Nanobody design against a DUF4351 domain-containing protein from Cyanophyceae

Target sequence: MKLSPLFSQRLEEATQSGKQEGRREILENLLVFRFGQLDDQLEVIIEQIMELPKEDLNRLILKLSSLSRDELLARFGGKN

Starting nanobody, numbered sequentially along the chain: QVQLQESGGGLVAAGGSLRLSCAASGNISSFNMLGWYRQAPGKERELVASIYSQGIIYYADSVKGRFTISRDNAKNTVYLAMASLKPEDTAVYYCAARRRTYGGGGGLIVRSIYYWGQGTQVTVSS

All structures and effects described here are model predictions, untested by experiment.

Step 1, Q54->L + I109->P, was strongly disfavored by the calculation. In CDR2, Q54 had rested against target D40 with a backbone hydrogen bond, while I109 in CDR3 had grazed target N29 and V32. The variant could not be placed reliably, so neither mutation could be singled out, and the starting design remained the reference.

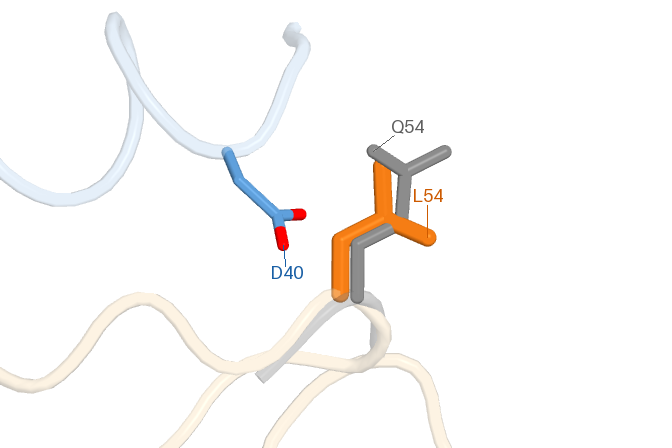
Q54->L overlaid on the earlier pose beside target D40, with the old side chain gray, the new one orange and the target blue. The close-ups each come from a single predicted structure, whose polar contacts are dashed; the description keeps to bonds found in a majority of the models.

Step 2, Y58->F + R98->K, gave a predicted gain and became the reference. Without its hydroxyl, CDR2 position 58 traded a hydrogen bond to target E51 for packing, still lying along helical V44, E47 and Q48. In CDR3, K98 bridged target E28 and E43, where arginine had paired only with E43, although binder R100 lost its own bridge to E28. Either mutation may have supplied the benefit.

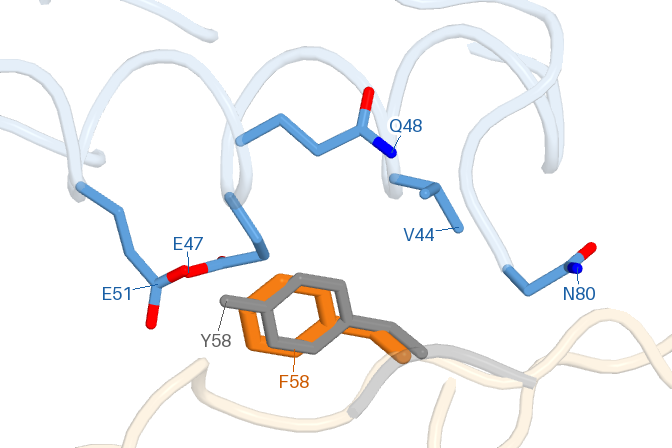
Y58->F with target V44, E47, Q48, E51 and N80.

Step 3, Y52->R + Q54->Y, brought a large predicted loss. Y52 in CDR2 had covered target D40, E43 and V44, with Q54 also meeting D40. No dependable pose emerged. Arginine matched the local acidity but may have been a poor substitute for a flat ring.

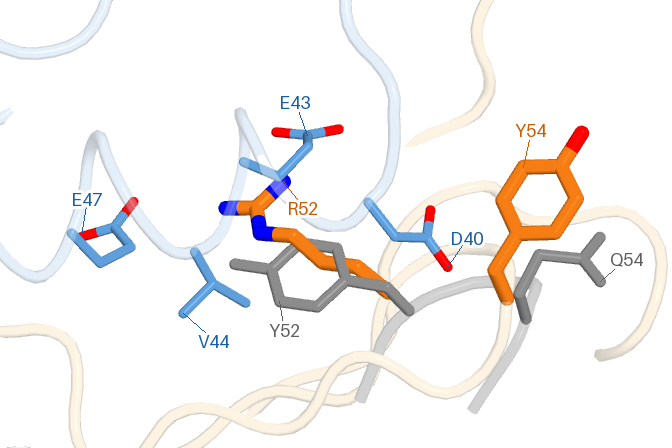
Y52->R + Q54->Y on the earlier pose, with target D40, E43, V44 and E47.

In step 4, I57->V + Y114->D was predicted to be highly deleterious. Position 57 stayed peripheral, while D114 gave up tyrosine's light contact with target E21, R24 and E28. Binder V110 also lost its packing against target E28, N29 and V32. An added negative charge near the glutamates may have unsettled CDR3.

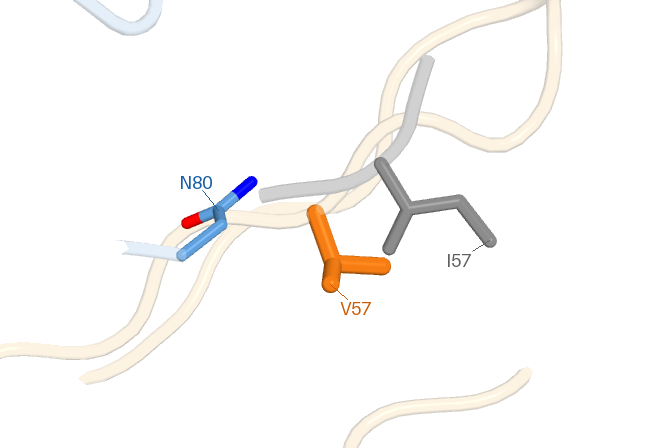
I57->V near target N80.

The calculation disfavored step 5, Y102->L + Y114->R. Y102 had touched target V32 and Q37 and hydrogen-bonded to the L38 backbone, whereas leucine found no lasting partner. R114 formed salt bridges with target E21 and E28, but binder V110 lost packing on target E28 and N29. Complementary charge was evidently not enough.

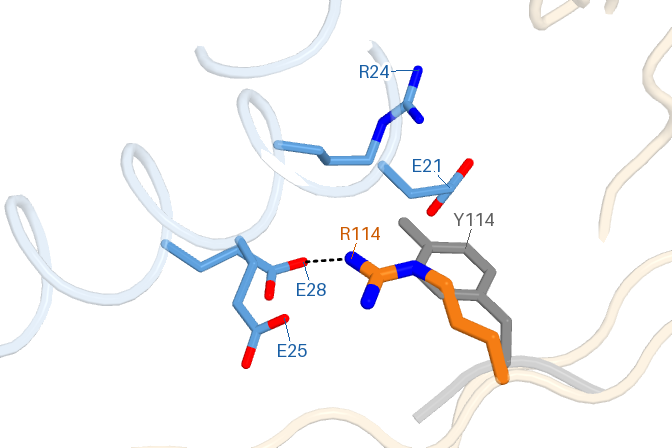
Y114->R in the new pose, with target E21, R24, E25 and E28.

Step 6, Y52->D + Y102->R, was predicted to diminish binding sharply. Both rings had made contact, and the variant had no trustworthy pose. Aspartate at 52 would have faced target D40 and E43, making repulsion a plausible cause.

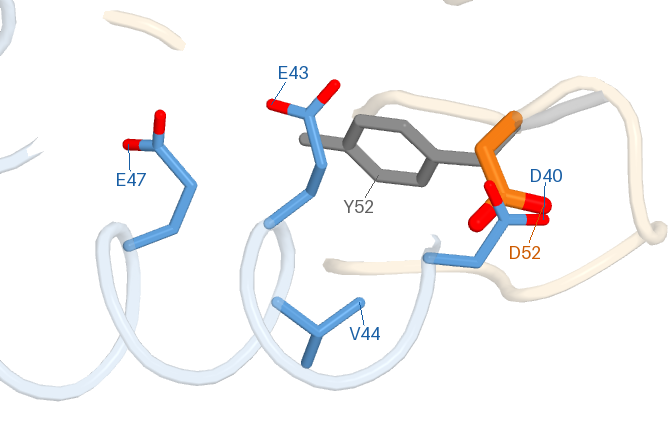
Y52->D on the earlier pose, with target D40, E43, V44 and E47.

Step 7, Y52->W + K98->F, was heavily disfavored by the calculation, and its binding mode was uncertain. Phenylalanine could not reproduce the lysine's salt bridges to target E28 and E43. Tryptophan may also have been too bulky for the tyrosine's site, though it was not tried alone.

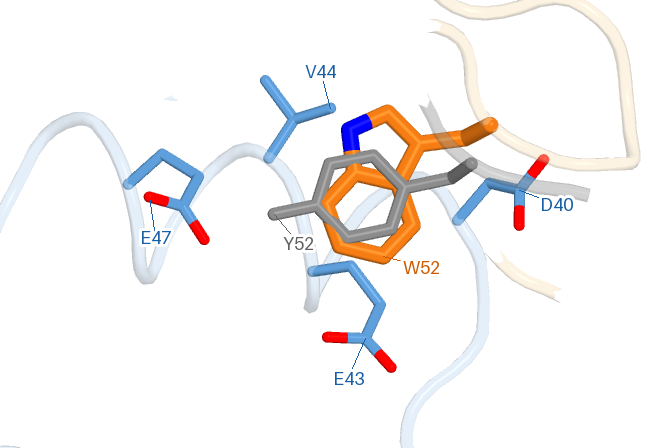
Y52->W with target D40, E43, V44 and E47.

Step 8, F58->L + V110->I, produced a predicted loss. Of the target stretch beneath F58, leucine reached only E47. I110 kept the backbone hydrogen bond to target N29 but stopped packing against it. The pose shifted and binder Y52 left target V44, suggesting that the ring at 58 had helped to seat the nanobody.

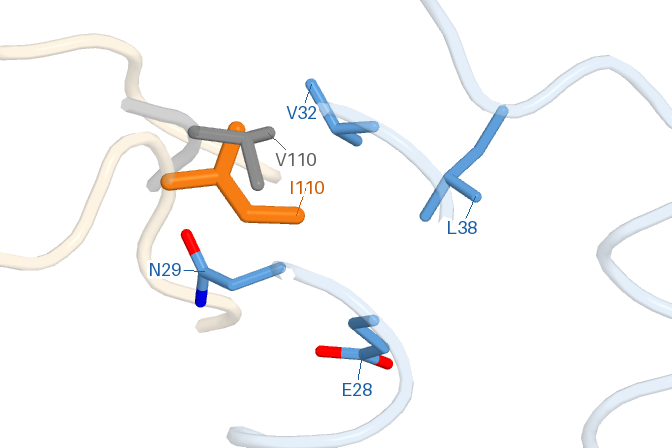
V110->I with target E28, N29, V32 and L38.

F58->M + R111->S, step 9, was predicted to be deleterious. Methionine retained only target V44, and position 111 had no persistent contact before or after. Again the pose moved and binder D61 lost its backbone hydrogen bond to target E51. Aliphatic chains appeared to cover this helix less well than a ring.

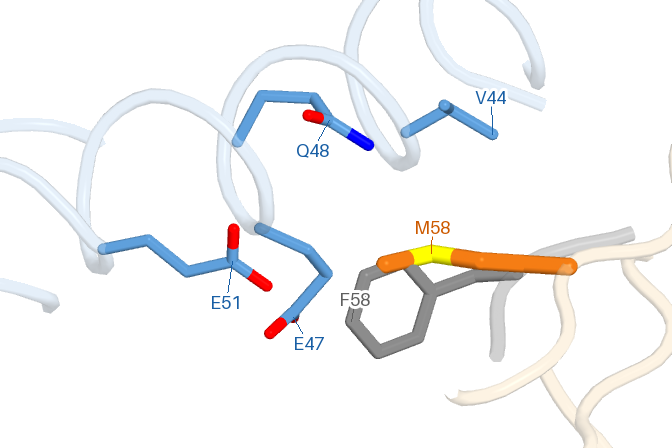
F58->M with target V44, E47, Q48 and E51.

Step 10, I56->F + G103->L, was predicted to boost binding, and both mutations entered the reference. I56 had lain against target D40, Q41 and V44. F56 let go of V44, but its backbone and that of binder G55 now hydrogen-bonded to D40. Position 103 had no stable contact in either form, so a better CDR2 fit was the likelier explanation.

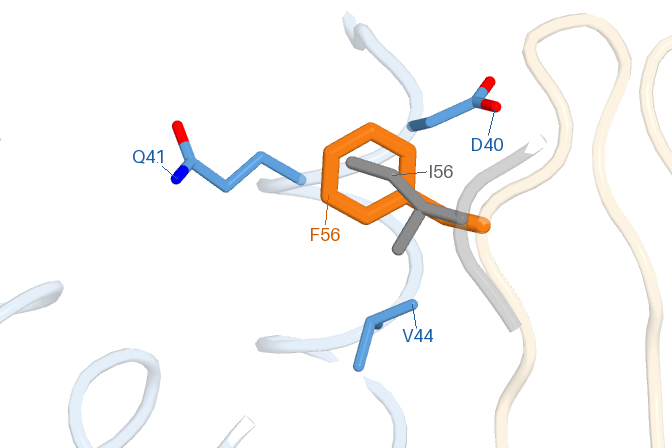
I56->F with target D40, Q41 and V44.

For step 11, G55->Y + Y102->F, the result was a predicted loss. Binder positions 54, 55 and 56 all lost their backbone hydrogen bonds to target D40, perhaps because the turn needed glycine's flexibility. F102 kept target V32 but lost Q37 and, lacking a hydroxyl, the bond to the L38 backbone.

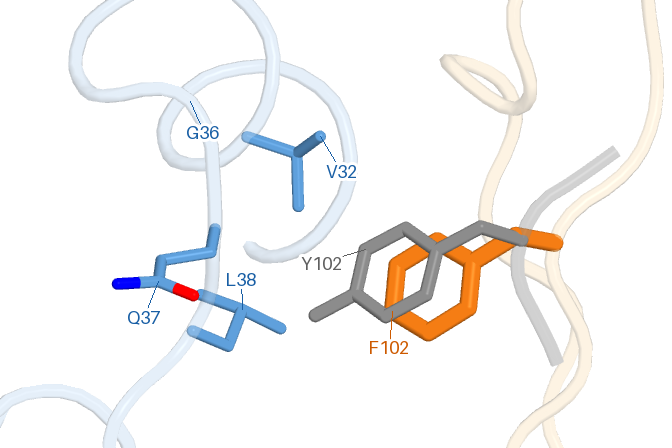
Y102->F with target V32, G36, Q37 and L38.

Step 12, N32->R + S112->L, was predicted to be strongly deleterious. N32 in CDR1 had only brushed target E43, whereas arginine bridged D40 and E43 and bonded to the L38 backbone. L112 replaced serine's hydrogen bond to target E28 with packing against E25 and E28, and binder F56 and Y102 lost hydrogen bonds too. Those losses, and a nonpolar group against carboxylates, may have outweighed the new bridges.

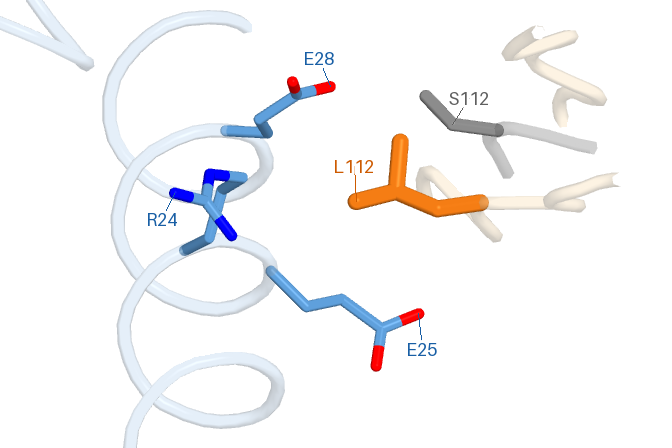
S112->L with target R24, E25 and E28.

The calculation strongly disfavored step 13, Q54->K + F58->Y. K54 preserved glutamine's contacts with target D40, but Y58 engaged only target Q48, leaving V44, E47 and E51. Framework L47 and D61 also lost contacts with that helix. Tyrosine had covered it in the starting design, so the hydroxyl alone seemed an insufficient explanation.

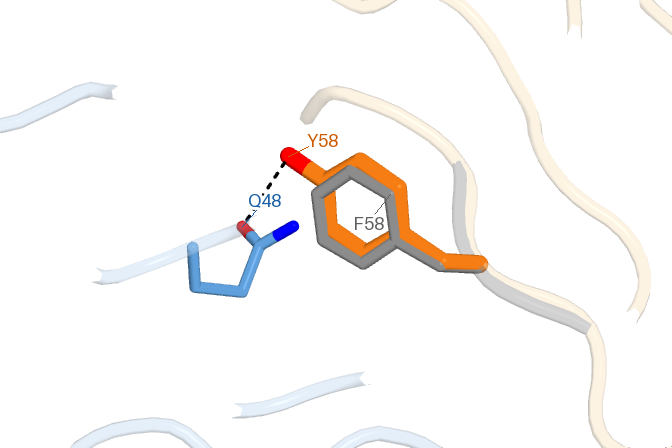
F58->Y in the new pose, with target Q48.

Step 14, Y102->L + L103->G, was predicted to be beneficial and became the reference, restoring the original glycine. L102 gave up tyrosine's contacts with target V32, Q37 and L38, and position 103 still had no steady partner. Further along CDR3, L108 settled against target E25 and N29 and I109 gained a backbone hydrogen bond to N29, while V110 lost some packing. The gain may have come from this rearrangement. Y102->L had been part of a predicted loss in step 5, so its value may depend on the surrounding sequence.

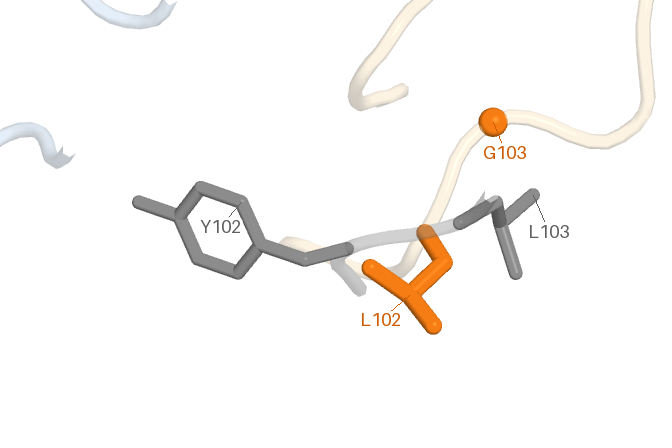
Y102->L + L103->G in the new pose, with no target residue near enough to draw.

Step 15, L108->V + S112->N, was predicted to diminish binding. Leucine had spanned target R10, E25 and N29, but the shorter valine scarcely reached N29. N112 maintained the hydrogen bond to target E28, which pointed to lost reach at 108 as the likelier cost.

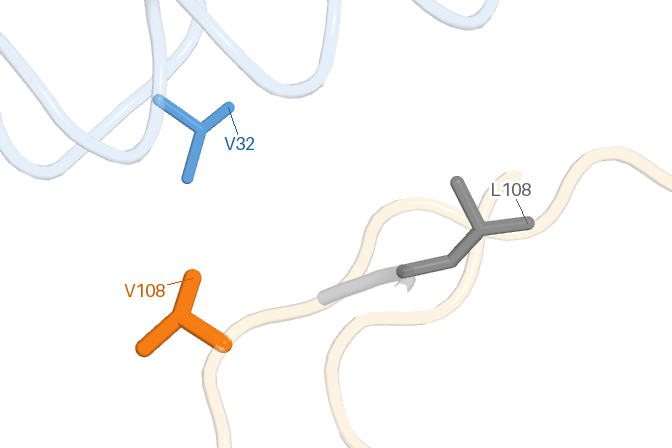
L108->V in the new pose, with target V32.

In step 16, Y52->A + G107->F gave a large predicted loss. Alanine still touched target D40 and E43 but no longer V44, and F107 lost glycine's faint contact with target L6 and F7. The nanobody shifted, drawing its F58 off target E47 and E51, consistent with a positioning role for Y52.

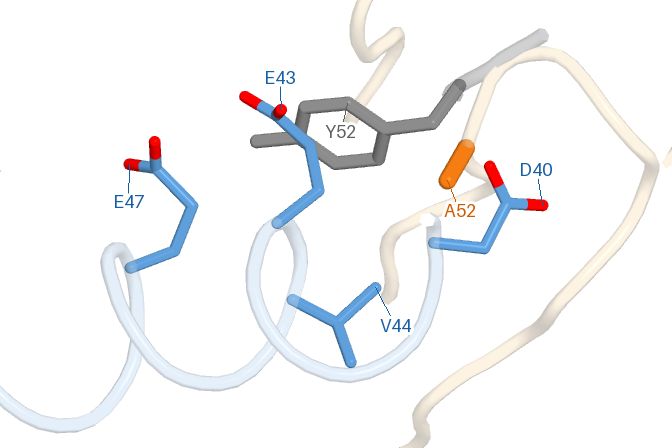
Y52->A with target D40, E43, V44 and E47.

Step 17, G107->L + S112->D, was disfavored by the calculation. Aspartate put a negative charge beside target E28, probably turning serine's hydrogen bond into repulsion. L107 merely skimmed target N29, and neighboring L108 lost its packing there.

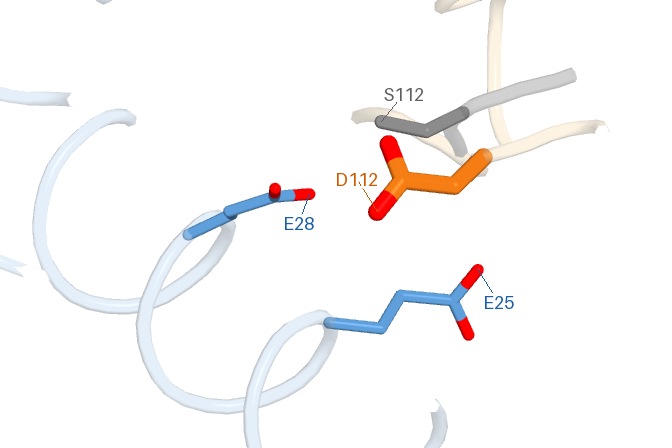
S112->D with target E25 and E28.

F58->R + Y114->N, step 18, was predicted to diminish binding greatly. F58 had stretched across the target helix from V44 to E51 and reached N80, while Y114 had been marginal. No reliable pose was available to explain the result, though losing the ring at 58 was the more obvious suspect.

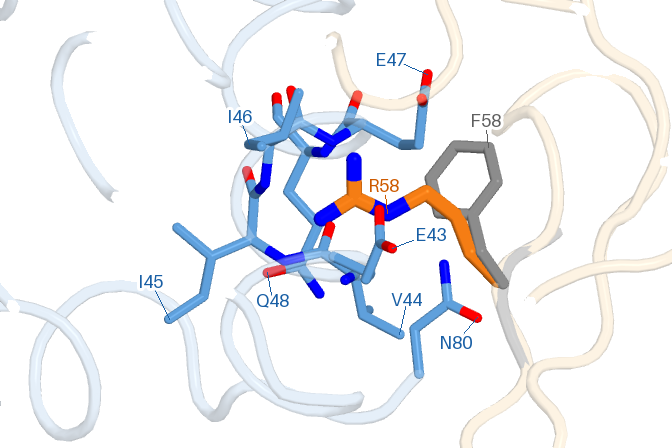
F58->R on the earlier pose, with target residues including V44, E47, Q48 and N80.

Step 19, Y52->D + L108->F, led to a large predicted loss and no convincing pose. Aspartate again replaced the ring facing target D40 and E43, as in step 6. Whether phenylalanine could fill leucine's place against target R10, E25 and N29 remained unresolved.

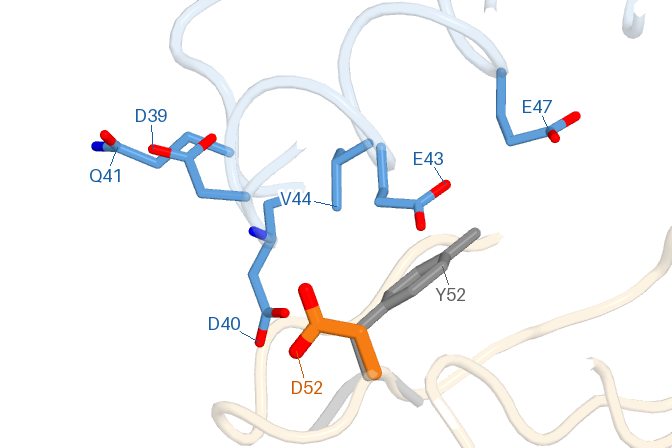
Y52->D on the earlier pose, with target residues including D40, E43 and V44.

The best design was the reference from step 14, carrying I56->F + Y58->F + R98->K + Y102->L. It showed a large predicted gain over the start, with a confidently modelled interface.

Final sequence: QVQLQESGGGLVAAGGSLRLSCAASGNISSFNMLGWYRQAPGKERELVASIYSQGFIFYADSVKGRFTISRDNAKNTVYLAMASLKPEDTAVYYCAAKRRTLGGGGGLIVRSIYYWGQGTQVTVSS

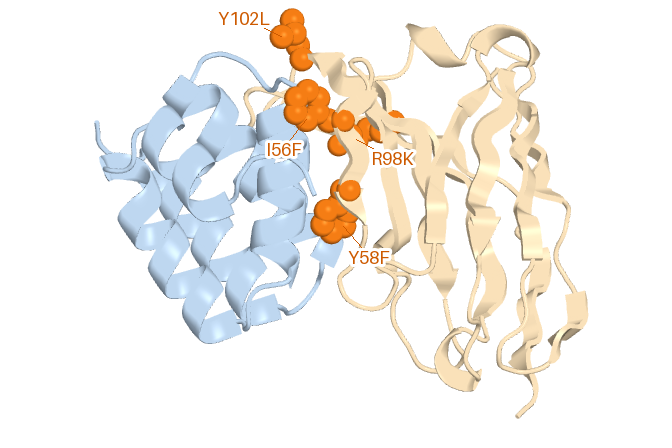
The final complex, with the target pale blue, the binder pale orange and side chains changed from the start as orange spheres.

Overall, the predictions favored aromatic rings in CDR2: Y52 over target D40, E43 and V44, and F58 along the helix from V44 to E51, supported by framework L47 and D61. Between the rings, they favored a turn of S53, Q54, G55 and F56 that hydrogen-bonded to target D40, mostly through its backbone. In CDR3, they favored positive K98 and R100 against target E28 and E43, a small neutral hydrogen-bonding residue at 112, and hydrophobic L108, I109 and V110 around target N29 and V32, with backbone bonds from 109 and 110 to N29. Direct contact from position 102 appeared dispensable.

The predictions argued against replacing Y52, putting aliphatic or charged chains at 58, adding bulk at 55, shortening 108, and placing acids at 52, 112 or 114. Extra salt bridges to this acidic surface did not rescue variants that lost other contacts. Because every step paired two mutations, these preferences for individual positions remained inferences.